Engineer: The target is bacterial small ribosomal subunit protein uS8: MMTDPIADMLTRIRNAHLALHKEVSVPSSKMKEAIAAILKQEGYVDDVTVEDRNINIQLKYFKGKPAIEGLKRMSKPGRRVYVGAHEIPRVQNGLGICILSTSHGVLAGDKAHQMKVGGELLCEIW

The starting antibody Fv, numbered sequentially along each chain, is: VH: QVQLVQSGAEVKKPGASVKVSCKAFGYSFTYYVIHWVRQAPGQGLEWVGWIDPKNGDTNYAQKFQGRVTMTRDTSISTAYMELSRLRSDDTAVYYCARIWDALYDLGIWGQGTMVTVSS VL: DIQMTQSPSSVSASVGDRVTIACRASESVGIYLNWYQQRPGKAPQLLIYAALFLQSGVPSRFSGSGSGTDFTLTINSLQPEDFATYYCQQSYGLSLTFGGGTKLEIK

Analyst: Every structure and binding effect here is a computer prediction, not a measurement.

Engineer: Does the first trial, VL Y32L/Y92W, weaken or strengthen association with the target?

Analyst: It is predicted to do neither, so the starting design remains the parent. VL L32 rests against target Q41, whereas the tyrosine lies against target K111. VL W92 keeps the backbone hydrogen bond to that lysine. New contacts from VL V29 to target Q41 and VL I31 to target K40 may offset the lost packing.

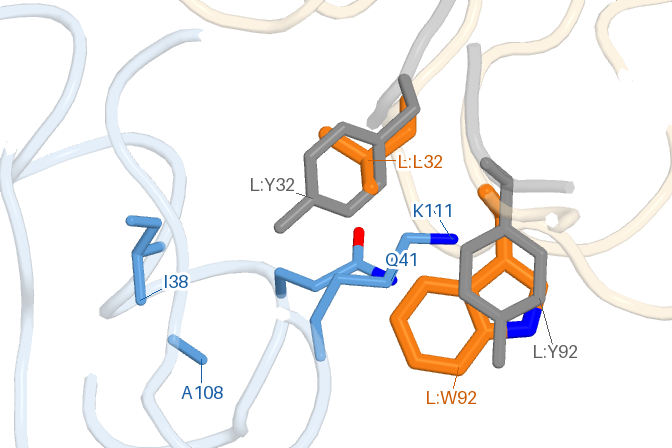
VL Y32L/Y92W near target I38, Q41, A108 and K111, with old side chains gray, new ones orange and target residues blue. These views use one predicted model apiece and draw its polar contacts as dashes; some don't hold up in repeat predictions, and the text doesn't count them.

Engineer: Is VH W50T/D52Y/Y104E likely to make the binder stickier?

Analyst: No, it is predicted to be far less sticky. In the parent, VH W50 and Y104 both lie against target H104, VH Y104 also meets target M115, and VH D52 hydrogen-bonds to target S103. The variant cannot be placed reliably on the target. Losing that aromatic and polar cluster is a plausible cause, but no single swap can be blamed.

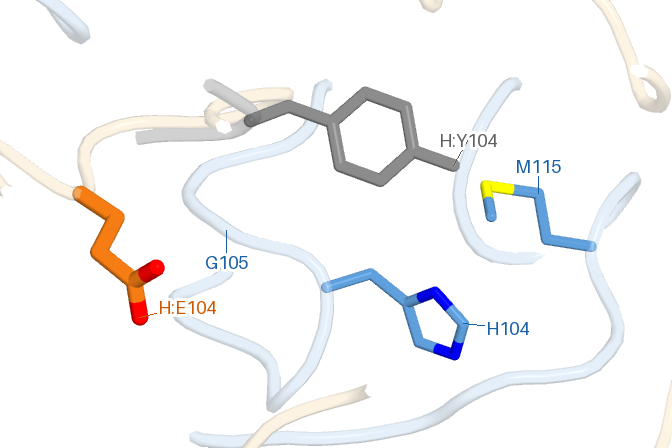
VH Y104E, with the variant laid onto the parent's pose, near target H104, G105 and M115.

Engineer: Does VH Y32Q/Y104E give better affinity than the parent has?

Analyst: No, poorer predicted affinity. VH position 32 stays peripheral, while VH E104 gives up the tyrosine's packing with target H104 and M115 and only grazes target K30. The binder shifts, forming some new contacts but losing the backbone hydrogen bond between VH A102 and target V106. A charged glutamate probably substitutes poorly for a broad ring here.

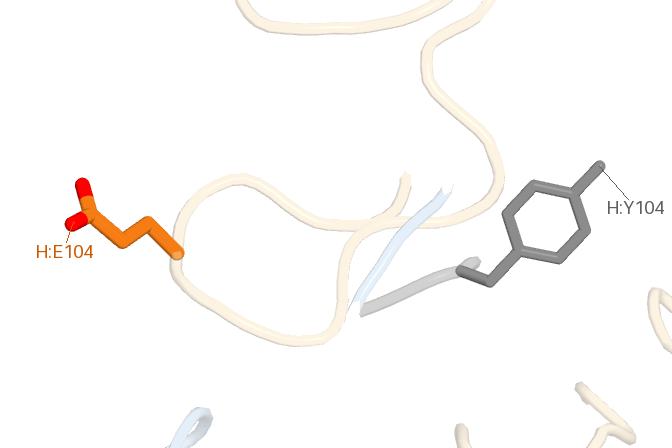
VH Y104E, with the parent laid onto the new pose and no target residue close enough to draw.

Engineer: If we introduce VL Y92V/L94I, should we expect an improvement?

Analyst: No, expect a decline. VL V92 retains the backbone hydrogen bond to target K111. VL I94 still meets target M115 but lacks leucine's contact with target Q114. Both new side chains branch close to the backbone, which may fit this loop less well, though their effects cannot be separated.

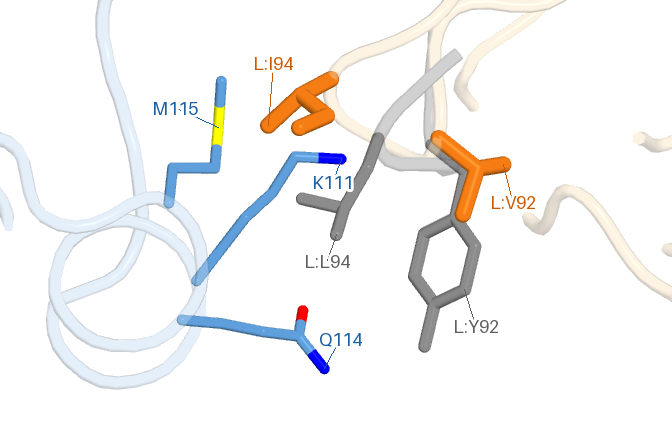
VL Y92V/L94I beside target K111, Q114 and M115.

Engineer: Does VH L103E with VL I31L weaken or strengthen the association?

Analyst: It weakens it in the prediction. VH E103 stays against target K30 but loses leucine's contact with target A34. VL L31 keeps its predecessor's contacts with target A37 and Q41 and adds target K40. The cost may come from placing a charge beside a small nonpolar patch of helix.

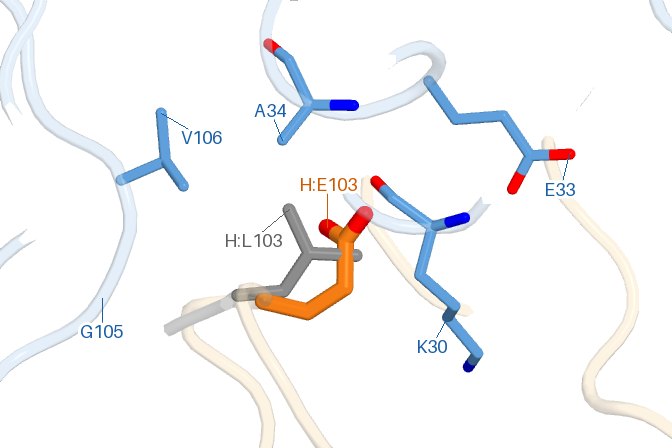
VH L103E among target K30, E33, A34, G105 and V106.

Engineer: Is VH D101E with VL L52F likely to make the binder stickier?

Analyst: Yes, it is predicted to be stickier, and this becomes the parent. VL L52 only skims target K40 and V48, whereas phenylalanine packs against both. Its larger ring plausibly covers the valine and the hydrocarbon stem of the lysine. VH position 101 just brushes target K30 either way, so the contacts point toward the VL swap without isolating it.

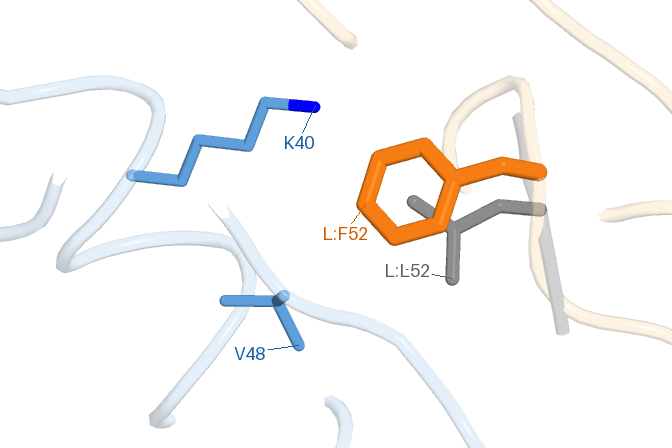
VL L52F beside target K40 and V48.

Engineer: Does VH L103Q with VL F53L give better affinity than this parent?

Analyst: Yes, better predicted affinity, and both swaps carry forward. VH Q103 keeps the contact with target A34, offering polarity without charge. VL L53 retains target V50 but gives up the ring's packing with target E33 and V48. Target K30 also loses its contacts with VH W100 and VL Q55. These losses do not explain the gain.

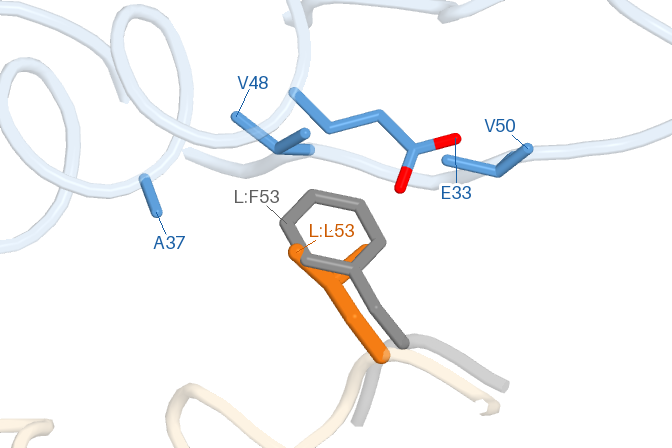
VL F53L near target E33, A37, V48 and V50.

Engineer: Should we expect VH Y31F with VL Y32F/S56Y to improve the binder?

Analyst: No, expect a large decline. VH position 31 remains marginal. VL F32 keeps target Q41 but loses target K111, while VL Y56 presses against target K30, which serine hardly reaches. VH Q103 also loses target A34, and VH Y104 loses target K111. The disruption seems to span both chains, outweighing a new hydrogen bond from the VL L54 backbone to target K30.

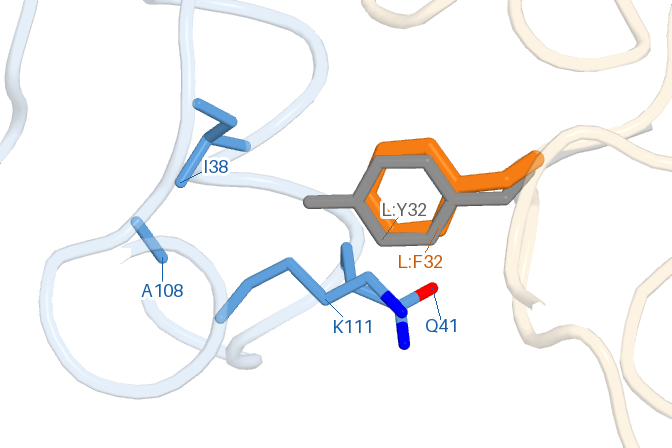
VL Y32F near target I38, Q41, A108 and K111.

Engineer: Does VL G30Y/Y49Q weaken or strengthen the association?

Analyst: It is predicted to weaken it greatly. VL Y49, a framework residue, hydrogen-bonds to target K30 and E33, whereas glutamine makes no lasting contact. VL Y30 gains packing with target Q41, but VH I99 and Y104 come away from target H104, and VH Q103 from target A34. Glutamine may lack the reach, and replacing glycine may also strain its loop.

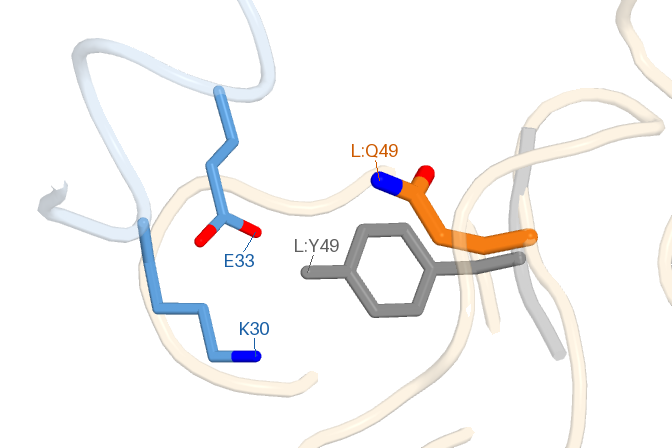
VL Y49Q with target K30 and E33.

Engineer: Is VH Q103M with VL F52V likely to be stickier?

Analyst: No, far less sticky by prediction. VH M103 meets target A34 just as glutamine does. VL V52, however, loses target K40 and scarcely reaches target V48. Valine seems too short to span the surface that phenylalanine covers, although the methionine may contribute to the decline.

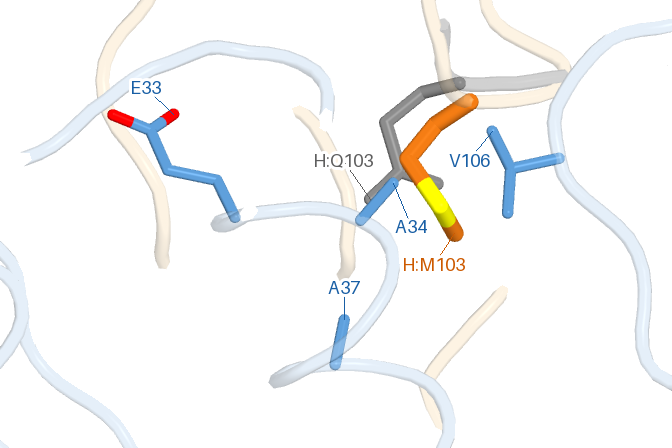
VH Q103M among target E33, A34, A37 and V106.

Engineer: Does VL I31A/F52L/L53F give better affinity than the parent?

Analyst: No, poorer computed affinity. VL A31 loses isoleucine's packing with target A37 and Q41, along with the backbone hydrogen bond to the latter. VL L52 no longer packs against target K40 and V48. VL F53 picks up target V48 alongside V50, but a ring at this neighboring position apparently cannot make up for those losses.

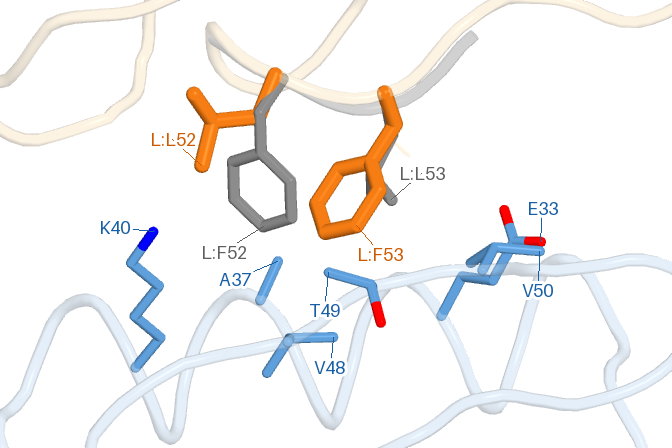
VL F52L/L53F near target E33, A37, K40, V48 and V50.

Engineer: If we introduce VH V33A with VL I31L/S91T, should the binder improve?

Analyst: Yes, improvement is expected, and this is the new parent. VH A33 packs against target H104 but no longer target S103, while keeping the backbone hydrogen bond to that serine. VL L31 trades target A37 for K40 and holds on to target Q41. VL T91 preserves the backbone bond to target K111, though VL Y32 loses its packing there. A subtly better fit around unchanged backbone bonds is possible, but the contacts single out no cause.

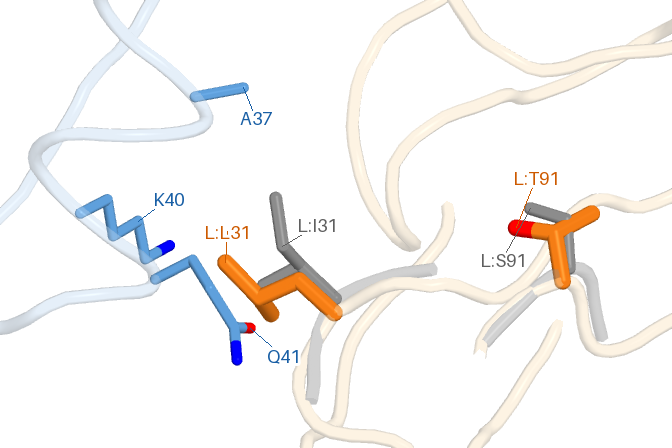
VL I31L/S91T with target A37, K40 and Q41.

Engineer: Does VH Y31S/D57N/W100Y weaken or strengthen the association?

Analyst: Neither, as modelled, so the parent stays. Before and after, VH position 31 only grazes target S103, VH position 100 only grazes target K30, and VH position 57 has no stable partner. Such peripheral sites probably have little to lose.

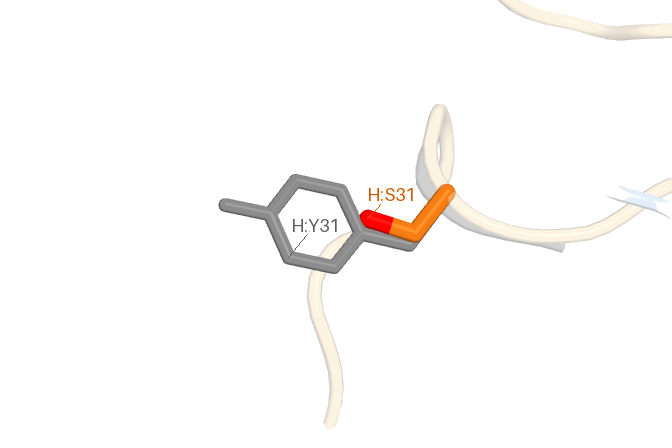
VH Y31S, with no target residue close enough to draw.

Engineer: Is VL L31S/Y49R likely to make the binder stickier?

Analyst: No, predicted binding is about unchanged, and the swaps are not kept. VL S31 loses packing with target K40 and Q41 but keeps the backbone bond to the latter. VL R49 replaces tyrosine's hydrogen bonds with a salt bridge to target E33 and packing against target K30, which brings positive charges close together. Gains and costs may roughly cancel.

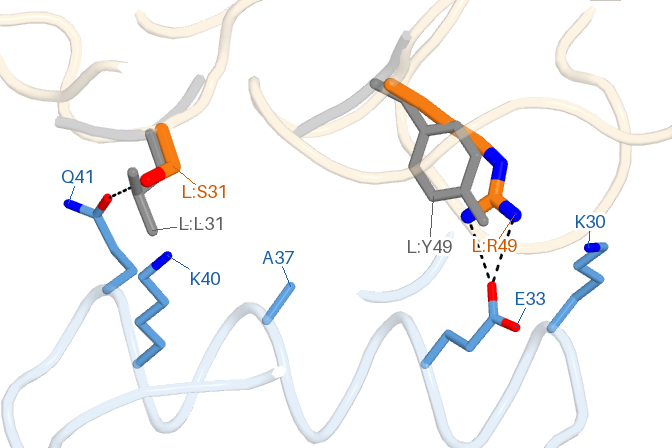
VL L31S/Y49R near target K30, E33, A37, K40 and Q41.

Engineer: Does VH Y32I/E101D give better affinity than the parent?

Analyst: No, about equal predicted affinity, so the parent stands. VH position 32 still just skims target S103, and either acid at VH position 101 lies against target K30. That tolerance suggests VL L52F matters more than VH D101E in their earlier shared gain.

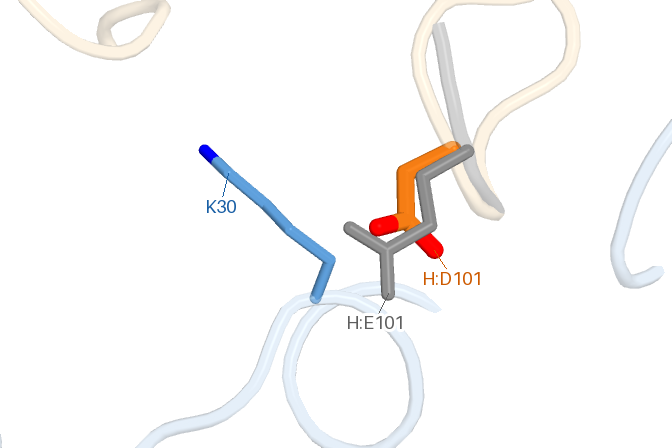
VH E101D beside target K30.

Engineer: Should we expect an improvement from VH Y31W with VL L53T?

Analyst: No, expect a decline. VH W31 stays at the fringe of target S103, like the tyrosine. VL L53 lightly touches target E33, A37 and V50, whereas threonine has no persistent contact, and neighboring VL F52 loses target V48. The leucine may help seat that ring despite making little contact itself.

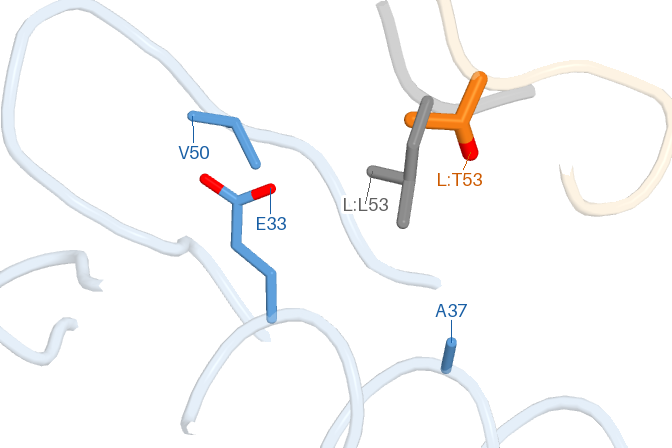
VL L53T near target E33, A37 and V50.

Engineer: Which design comes out best overall?

Analyst: The one carrying VH V33A/D101E/L103Q and VL I31L/L52F/F53L/S91T. It is predicted to be far better than the start, with a confidently modelled interface: VH: QVQLVQSGAEVKKPGASVKVSCKAFGYSFTYYAIHWVRQAPGQGLEWVGWIDPKNGDTNYAQKFQGRVTMTRDTSISTAYMELSRLRSDDTAVYYCARIWEAQYDLGIWGQGTMVTVSS VL: DIQMTQSPSSVSASVGDRVTIACRASESVGLYLNWYQQRPGKAPQLLIYAAFLLQSGVPSRFSGSGSGTDFTLTINSLQPEDFATYYCQQTYGLSLTFGGGTKLEIK

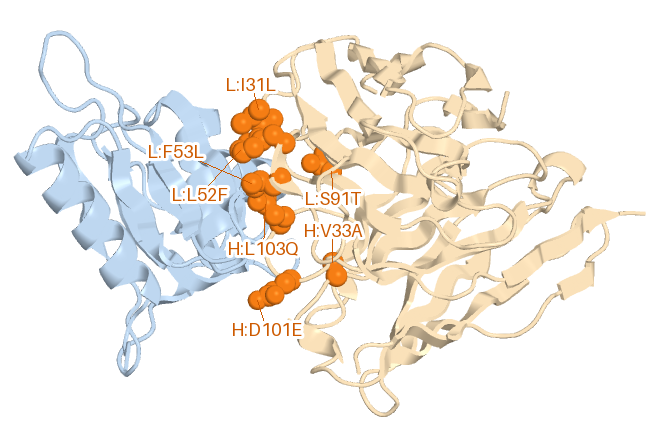
The whole final complex, with the target pale blue, the binder pale orange and side chains that differ from the start as orange spheres.

Engineer: What does this target want from a binder?

Analyst: The predictions favor aromatic and nonpolar side chains around target H104, supplied by VH A33, W50, I99 and Y104, with VH Y104 also reaching target L107, K111 and M115. VH D52 hydrogen-bonds to target S103. Backbone hydrogen bonds link VH A33 to target S103, VH A102 to target V106, VL L31 to target Q41, and VL T91 and Y92 to target K111.

Along the target helix from K30 to Q41 and the nearby strand, they favor phenylalanine at VL 52 over target K40 and V48, leucines at VL 31 and 53, and neutral glutamine at VH 103 against target A34. VL 49 appears to need a long hydrogen-bonding side chain that reaches target K30 and E33, either tyrosine or perhaps arginine. Beside target Q114 and M115, they favor leucine at VL 94.

VH 57, 100 and 101 appear to tolerate conservative swaps. The predictions disfavor designs with glutamate at VH 103 or 104, smaller side chains at VL 49 or 52, threonine at VL 53, or a dismantled cluster around target H104. Because every trial combines swaps, each of these single-position preferences remains an inference.